Client: The target is protein ApaG from Pseudomonadota: MANQNQNDIKISANAFYLPDQSDEDNDQYVFAYTIKITNLGATAVKLISRHWIITDSEGKVQEVRGVGVVGEQPELKPGESFEYTSGSSLETSVGTMRGTYQMQRADGSRFDATIPEFTLSVPRVLH

The starting antibody Fv, numbered sequentially along each chain, is: VH: EVQLVQSGAEVKKPGASVKVSCKASGYNFTDSTIHWVRQAPGQGLEWIGGIIIEYGLPFYRRKFQGRVTMTADTSTSTVYMELSSLRSEDTAVYYCARLDKWFSGAFDYWGQGTLVTVSS VL: DVQVTQSPSSLSASVGDRVTITCRSSQSITDGNGNYYLSWYLHKPGKAPQLLIYEVSKRESGVPDRFSGSGSGTDFTLTISSLQPEDFATYYCQQSEGDATTFGQGTKVEIK

Here is the predicted structure of the unmutated complex.
């Protein structure tokens, strides 16, 4: 099997709106997001690269591909977690992020770990 | 005018911890993000991490994860960086810096720097 | 690992010279909308770094117009059109791309 199922890599995400770094008058909405990656498998894996799909509420898609995360390619032993925070921007006040991490096993084989879709949203104030 | 004023120089032995402060003034501190950057003797600038003040949410370069803690005190407009398990290679000038209001990735205001010396 | 490499590592120059420093990223550094988050700093011993250029080519307030930035993709340039006595310093580029901030190793500009 070339792909590791989701039971072996657990990924969670939380997003935060950053009004001080946004320019709402020019349709720039900036978010921070914290990702926690846990290796639930029996052998070590290494995060090689990331692929993000970022969709705004008008259906405009951004794709981001990059080596590692936060300048690193962490290796996760069984039971080990890695947590990081990064930023993203949208042209609308609501959107989503999803994607994959390209992972490598000790034998050099590779697989994708799925990043579950999560929402980026400006908090609403109801009057 | 924006100012970031850091605590004074520190001399530490290997294995100790150091806590550097960065007091901000002249802008809305709570809405900002503060980063930390260091420069070892004869070396270039090295990013350590940052903290989103409003959420008290730190993020660290992996190299420092487990040894660094960043916190903020909004009542005094002060950010703290604590680095533990010090080694001689941690000898550096440590800077705090403000992320620009526009999300540009640039640091527009810097503290004066804090020299931390680790020697036996 | 994202790497940012400056060239040259050092140079000697005279007042009035045109100086060019390059910064190369190991991968393209756009945010997916075509925006590049690359900045340049001036750093003198005993002083805090000073922002010169942000977003590739935008000059920070108070920075003289002899400083200019250009580039795209993986290759970026800082140009000093006529070097002044106060410009002898070390220059750093900085790449920021969503979840990473990386400085180049620095370029020292020395008096000839």
């Amino acid at each position: 099997m070339a792909n590791q199922n989701q039971n072996d890599i657990k990924i969670s995400a939380n997003a935060f709106y950053l009004p001080d770094q946004s320019d709402e008058d020019n349709d720039q909405y900036v978010f921070a997001y914290t990702i926690k990656i846990t290796n639930l498998g029996a052998t070590a894996v290494k995060l090689i690269s990331r692929h993000w799909i970022i969709t705004d509420s008008e259906g405009k898609v951004q794709e981001v591909r990059g080596v590692g995360v936060v300048g690193e390619q962490p290796e996760l032993k069984p039971g080990e977690s890695f947590e990081y925070t990064s930023g993203s921007s949208l042209e609308t006040s609501v959107g989503t992020m999803r994607g994959t991490y390209q992972m490598q096993r000790a034998d050099g084989s590779r697989f994708d770990a799925t990043i579950p879709e999560f929402t980026l949203s400006v908090p609403r104030v109801l009057h | 005018e924006v100012q970031l004023v850091q605590s004074g120089a520190e001399v530490k032995k290997p294995g100790a911890s150091v806590k550097v402060s960065c007091k901000a003034s002249g802008y809305n501190f709570t809405d900002s993000t503060i980063h930390w950057v260091r420069q070892a003797p004869g070396q270039g600038l090295e990013w350590i991490g940052g903290i989103i003040i409003e959420y008290g949410l730190p993020f660290y370069r992996r190299k420092f994860q487990g040894r660094v803690t960043m916190t903020a005190d909004t009542s005094t407009s002060t950010v703290y960086m604590e680095l533990s398990s010090l080694r001689s290679e941690d000898t550096a000038v440590y800077y705090c810096a403000r992320l620009d209001k526009w999300f540009s990735g640039a640091f527009d205001y810097w503290g004066q720097g804090t020299l931390v010396t680790v020697s036996s | 690992d994202v790497q940012v490499t400056q060239s040259p590592s050092s140079l000697s120059a005279s007042v009035g010279d045109r100086v060019t420093i390059t910064c190369r990223s190991s991968q393209s550094i756009t945010d997916g909308n075509g925006n590049y988050y690359l900045s340049w700093y001036l750093h003198k011993p005993g002083k805090a770094p000073q922002l010169l250029i942000y977003e590739v080519s935008k000059r920070e307030s108070g920075v003289p117009d002899r400083f200019s930035g250009s580039g795209s993709g993986t290759d970026f340039t800082l140009t000093i059109s006529s070097l002044q006595p106060e410009d002898f310093a070390t220059y750093y580029c900085q790449q920021s791309e969503g979840d990473a901030t990386t400085f180049g190793q620095g370029t020292k500009v020395e008096i000839k």

Consultant: All structures and effects on binding here are computed, reflecting a model's assessment of the interface rather than measurements.

Client: The first mutant combines H:Phe59 to Met, H:Trp102 to Ser, L:Asp31 to Glu and L:Ala100 to Gly. What happens?

Consultant: H:Phe59, H:Trp102 and L:Ala100 rest against target Thr85, Asp23 and Val70 respectively, while L:Asp31 grazes target Gln62 and Val64. The modelled interface deteriorates, and no reliable binding arrangement emerges. Lost packing may be responsible, but no substitution can be singled out.

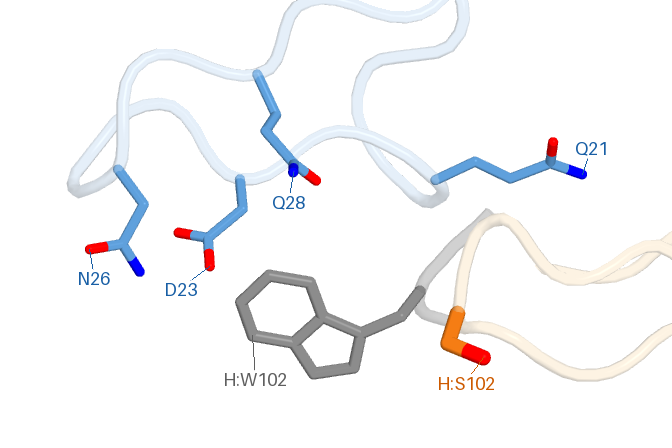
H:Trp102 to Ser near target Gln21 and Asp23, with the old side chain gray, the new orange and the target blue. Here and below, any dashes link polar atoms that lie close in one sampled model; some don't hold up in repeat predictions, and the text doesn't count them.

Client: What about H:Thr33 to Phe on the starting design?

Consultant: This CDR-H1 threonine hydrogen-bonds to target Gln21. The modelled interface improves greatly, making this the best design so far. Phenylalanine lies against that glutamine, which gains a hydrogen bond to the H:Asp100 backbone. A larger nonpolar surface probably fits better here.

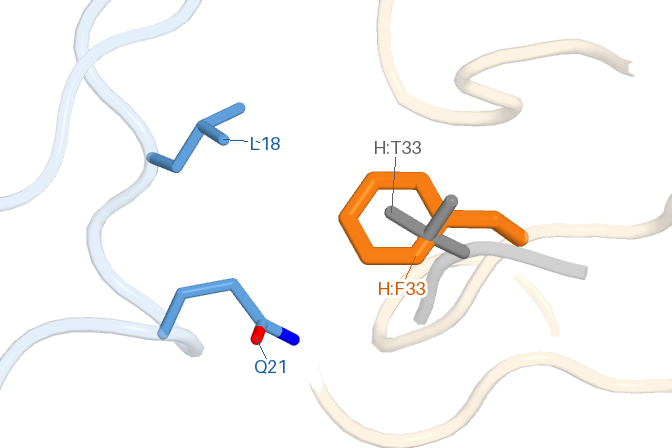
H:Thr33 to Phe beside target Leu18 and Gln21.

Client: And adding H:Lys101 to Tyr, H:Trp102 to Glu, L:Gln27 to Glu and L:Ala100 to Tyr?

Consultant: H:Trp102, in CDR-H3, now touches target Leu18, Gln21, Ala32 and Thr85 through Gly87. H:Lys101 skims target Asp20 and Gln21, L:Gln27 skims target Val67, and L:Ala100 meets target Val70. The calculation strongly disfavors this mutant and cannot place it reliably. Replacing a broadly packed ring with a charge is one plausible cause.

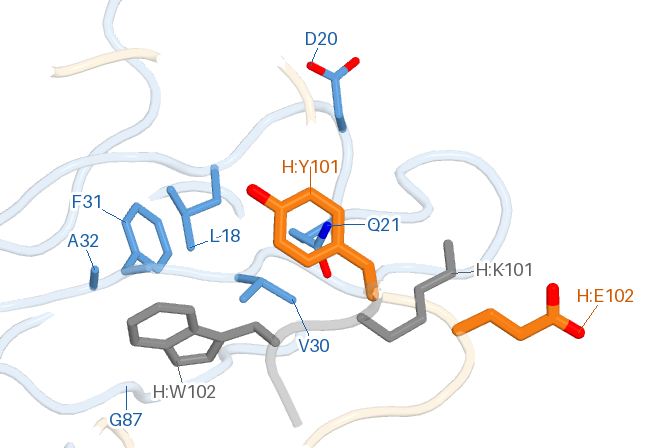
H:Trp102 to Glu and H:Lys101 to Tyr, overlaid on the earlier pose near target Leu18, Gln21 and Ala32.

Client: How does H:Phe33 to Ile compare?

Consultant: The ring leans on target Gln21. The modelled interface is about as good, and phenylalanine stays. Isoleucine makes no persistent contact, suggesting that nonpolar bulk matters more than that particular interaction.

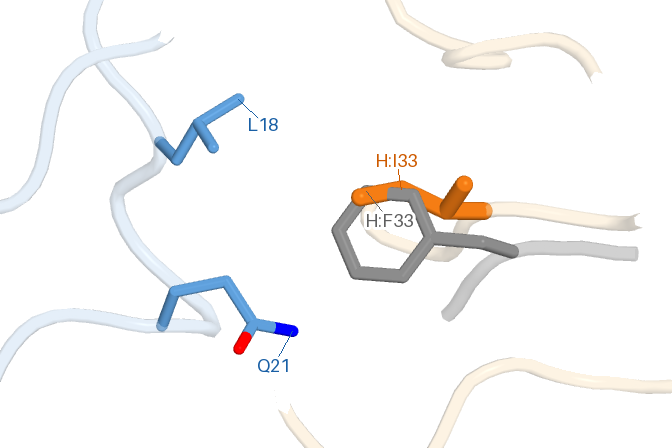
H:Phe33 to Ile beside target Leu18 and Gln21.

Client: What does H:Glu54 to Arg do?

Consultant: This CDR-H2 glutamate touches target Pro19 and sits near the similarly negative target Asp20. The calculation favors the substitution, which is carried forward. Arginine keeps the proline contact and forms a salt bridge with the aspartate, presumably turning repulsion into attraction.

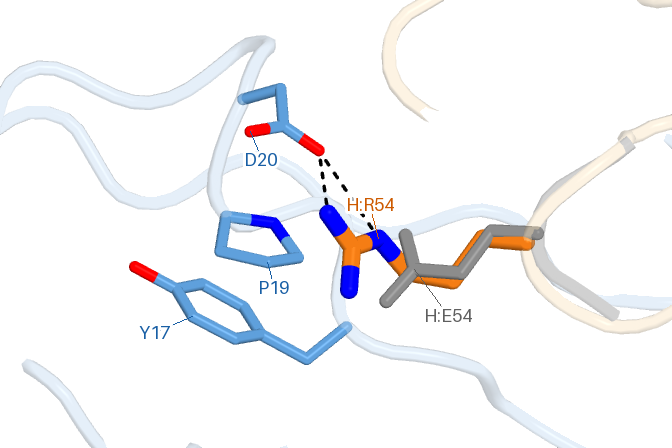
H:Glu54 to Arg near target Pro19 and Asp20.

Client: And next door, H:Tyr55 to Trp?

Consultant: Tyrosine lies against target Phe16 and Tyr17, hydrogen-bonding to the latter's backbone. The modelled interface deteriorates. Tryptophan retains the bond but loses packing against target Tyr17, so its larger ring probably fits less well.

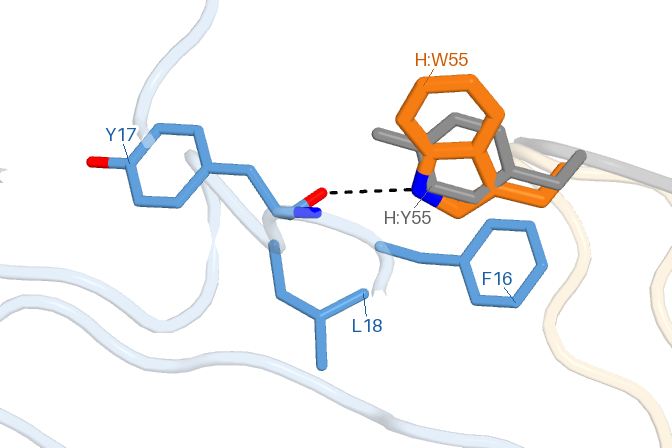
H:Tyr55 to Trp beside target Phe16 and Tyr17.

Client: What follows from H:Ile52 to Val?

Consultant: Isoleucine only brushes target Leu18, Ala32 and Thr85. The mutant is disfavored by the calculation. Valine reaches just the leucine, hinting that even light contacts usefully fill space, although contacts also shift elsewhere.

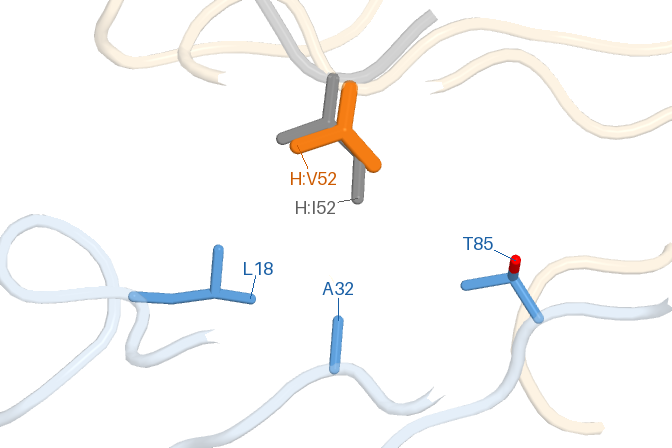
H:Ile52 to Val near target Leu18, Ala32 and Thr85.

Client: How about H:Leu57 to Met, H:Phe103 to Trp, L:Gly98 to Leu and L:Asp99 to Thr?

Consultant: H:Leu57 meets target Phe16, and H:Phe103 covers target Val30, Gly87 and Ser88. In CDR-L3, L:Gly98 grazes target Val70, Thr85 and Ser86, while L:Asp99 hydrogen-bonds to that threonine. The modelled interface deteriorates. L:Leu98 reaches target Gly87, but H:Trp103 keeps only the valine contact and L:Thr99 loses a backbone-to-backbone bond. Either loss might contribute.

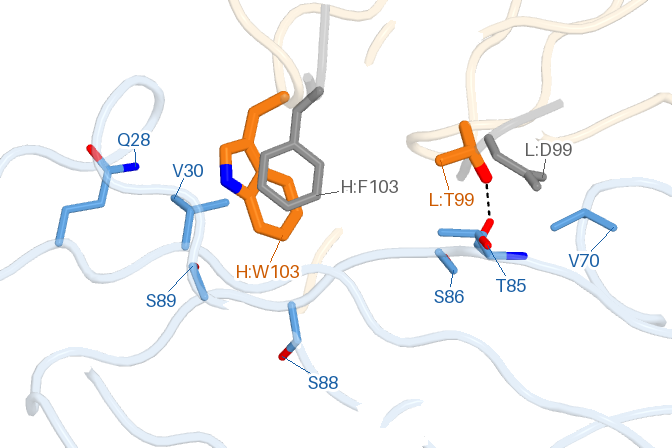
L:Asp99 to Thr and H:Phe103 to Trp near target Val30, Thr85 and Ser88.

Client: And H:Phe33 to Ser, H:Ile53 to Thr, H:Arg54 to Gly and H:Asp100 to Glu?

Consultant: H:Phe33 and H:Asp100 engage target Gln21, H:Arg54 engages target Pro19 and Asp20, and H:Ile53 has no regular partner. The modelled interface deteriorates sharply. H:Glu100 preserves the backbone bond, but H:Ser33 and H:Gly54 lose contact, so missing packing and the broken salt bridge are likely causes.

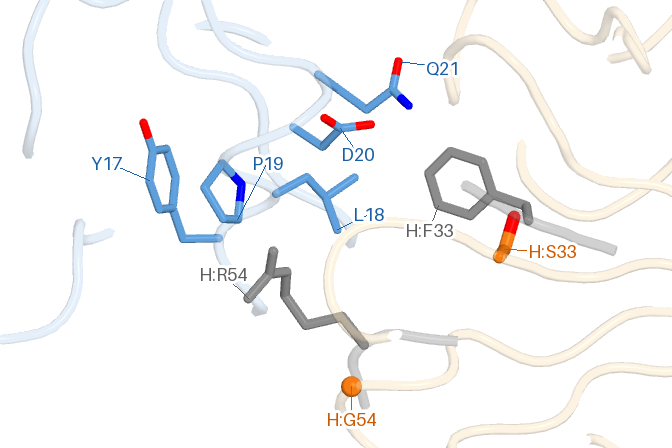
H:Arg54 to Gly and H:Phe33 to Ser near target Pro19, Asp20 and Gln21.

Client: What about L:Asp99 to Lys alone?

Consultant: Aspartate sits against target Thr85 and hydrogen-bonds to its backbone. The substitution is heavily disfavored by the calculation. With no dependable pose, the reason is uncertain, but a long, positive side chain may not fit here.

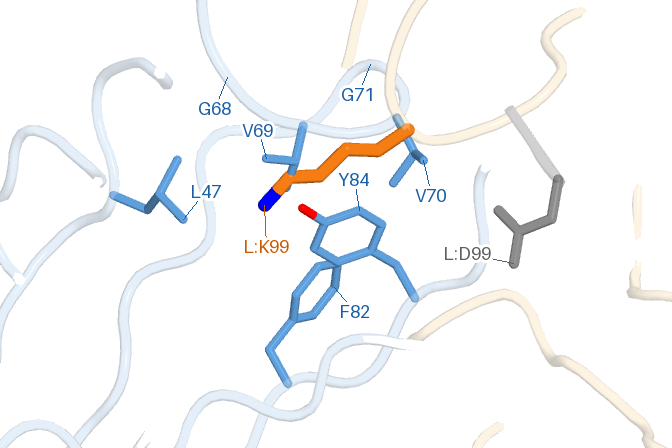
L:Asp99 to Lys, overlaid on the earlier pose near target Val70, Phe82 and Tyr84.

Client: How do H:Asp31 to Lys, L:Asp31 to Tyr, L:Val56 to Ile and L:Asp99 to Ser fare together?

Consultant: H:Asp31 puts its negative charge against target Asp20, L:Asp99 bonds to target Thr85, and the other two lack stable contacts. The modelled interface improves, and all four join the best design so far. H:Lys31 gains a backbone hydrogen bond with target Gln21, L:Ser99 preserves the threonine bonds, and L:Asn33 picks up target Gln62, Ser88 and Ser89. Relieved repulsion may help, though its contribution is not isolated.

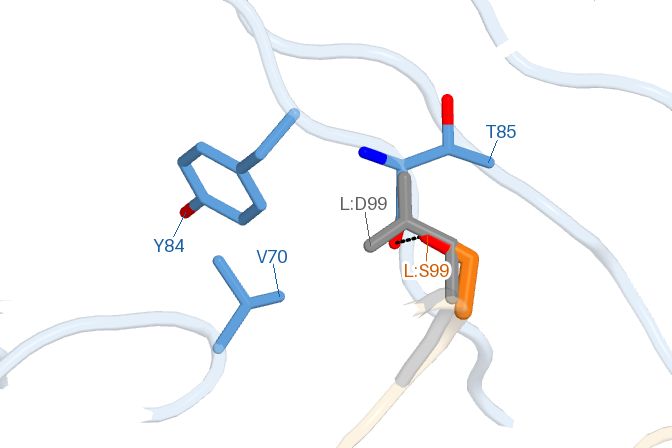
L:Asp99 to Ser near target Val70, Tyr84 and Thr85.

Client: And L:Ile29 to Gln?

Consultant: This CDR-L1 isoleucine has no lasting target contact. The calculation is essentially indifferent, so isoleucine remains. Glutamine finds no partner either, which probably explains why.

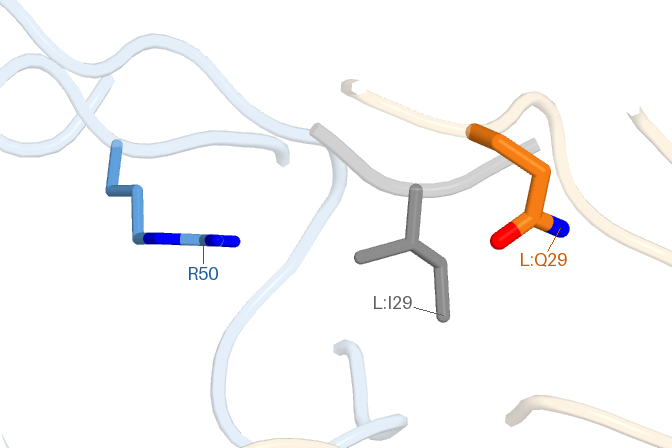
L:Ile29 to Gln with target Arg50.

Client: What of H:Asp100 to Glu, L:Thr30 to Ser, L:Tyr31 to Asp and L:Gly32 to Phe?

Consultant: The H:Asp100 backbone bonds to target Gln21, L:Thr30 brushes target Arg65 and Gly66, and the others touch nothing consistently. The modelled interface holds about level, and none is kept. L:Phe32 settles against target Ile54, Val64 and Ser88, while L:Asn33 loses its bond to target Gln62, possibly offsetting the gain.

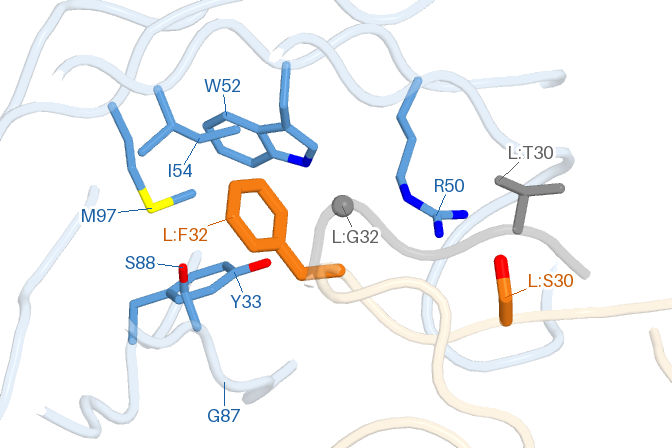
L:Gly32 to Phe and L:Thr30 to Ser near target Arg50, Ile54 and Ser88.

Client: What happens with L:Ser99 to Pro?

Consultant: Serine hydrogen-bonds to the backbone of target Thr85. The calculation shows no clear preference, and serine stays. Proline gives up those bonds and touches target Ser86, while H:Arg61 gains a salt bridge with target Glu72. Such rearrangements may compensate.

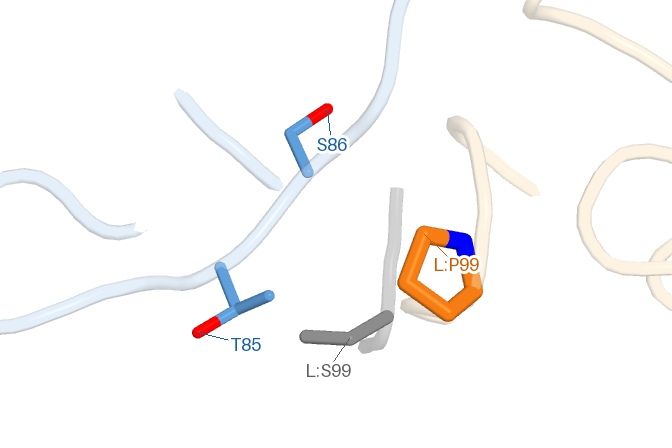
L:Ser99 to Pro beside target Thr85 and Ser86.

Client: And L:Thr30 to Ser by itself?

Consultant: Threonine just reaches target Arg65 and Gly66. The modelled interface is comparable, so the substitution is not adopted. Serine grazes target Arg50 instead, and both residues seem peripheral.

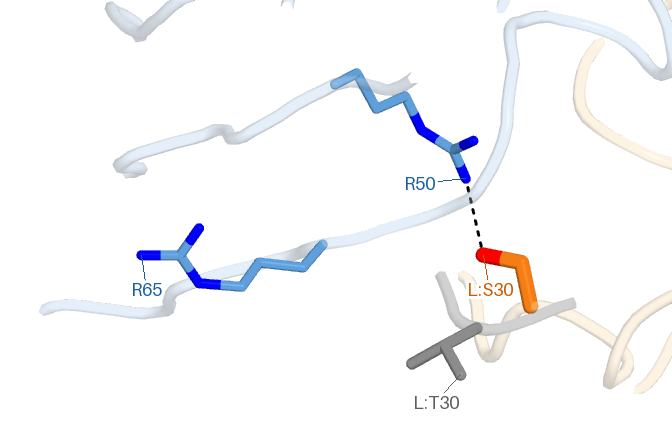
L:Thr30 to Ser near target Arg50 and Arg65.

Client: How does H:Lys31 to His fare?

Consultant: Lysine rests on target Asp20 and bonds through its backbone to target Gln21. The calculation rates the two about equally, leaving lysine in place. Histidine adds a hydrogen bond to the aspartate, while L:Asn33 loses contacts. A full positive charge appears unnecessary here.

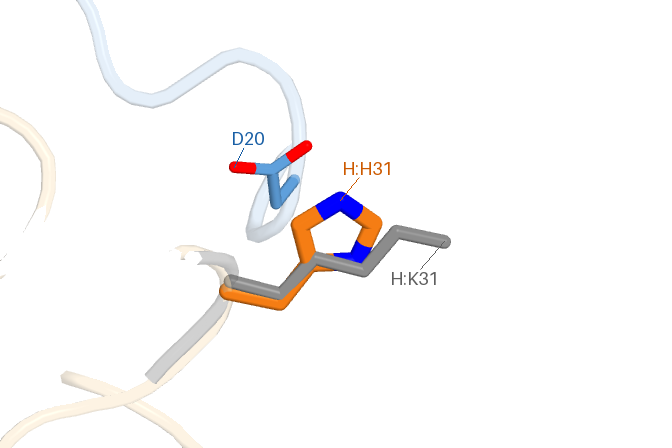
H:Lys31 to His beside target Asp20.

Client: Which design is best overall?

Consultant: It carries H:Asp31 to Lys, H:Thr33 to Phe, H:Glu54 to Arg, L:Asp31 to Tyr, L:Val56 to Ile and L:Asp99 to Ser. Its interface is confidently predicted and strongly favored over the start: VH: EVQLVQSGAEVKKPGASVKVSCKASGYNFTKSFIHWVRQAPGQGLEWIGGIIIRYGLPFYRRKFQGRVTMTADTSTSTVYMELSSLRSEDTAVYYCARLDKWFSGAFDYWGQGTLVTVSS VL: DVQVTQSPSSLSASVGDRVTITCRSSQSITYGNGNYYLSWYLHKPGKAPQLLIYEISKRESGVPDRFSGSGSGTDFTLTISSLQPEDFATYYCQQSEGSATTFGQGTKVEIK

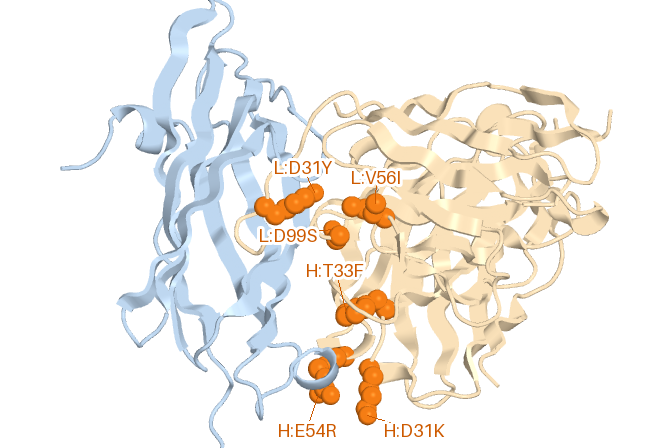
The whole final complex, with the target pale blue, the binder pale orange and substituted side chains as orange spheres.

Client: What does this target want from a binder?

Consultant: Around target Asp20 and Gln21, the predictions favor arginine at H:54, nonpolar bulk at H:33 and, less certainly, lysine or histidine at H:31. They also favor retaining H:Tyr55 against target Phe16 and Tyr17, and H:Ile52 near target Leu18. H:Trp102 and H:Phe103 supply broad aromatic packing across the target's strands, though neither is varied alone. At L:99, serine, proline and aspartate all appear workable, while L:29 and L:30 show some tolerance.

The predictions argue against lysine at L:99, tryptophan at H:55, valine at H:52, acidic side chains facing target Asp20 and, probably, stripping the rings from CDR-H3.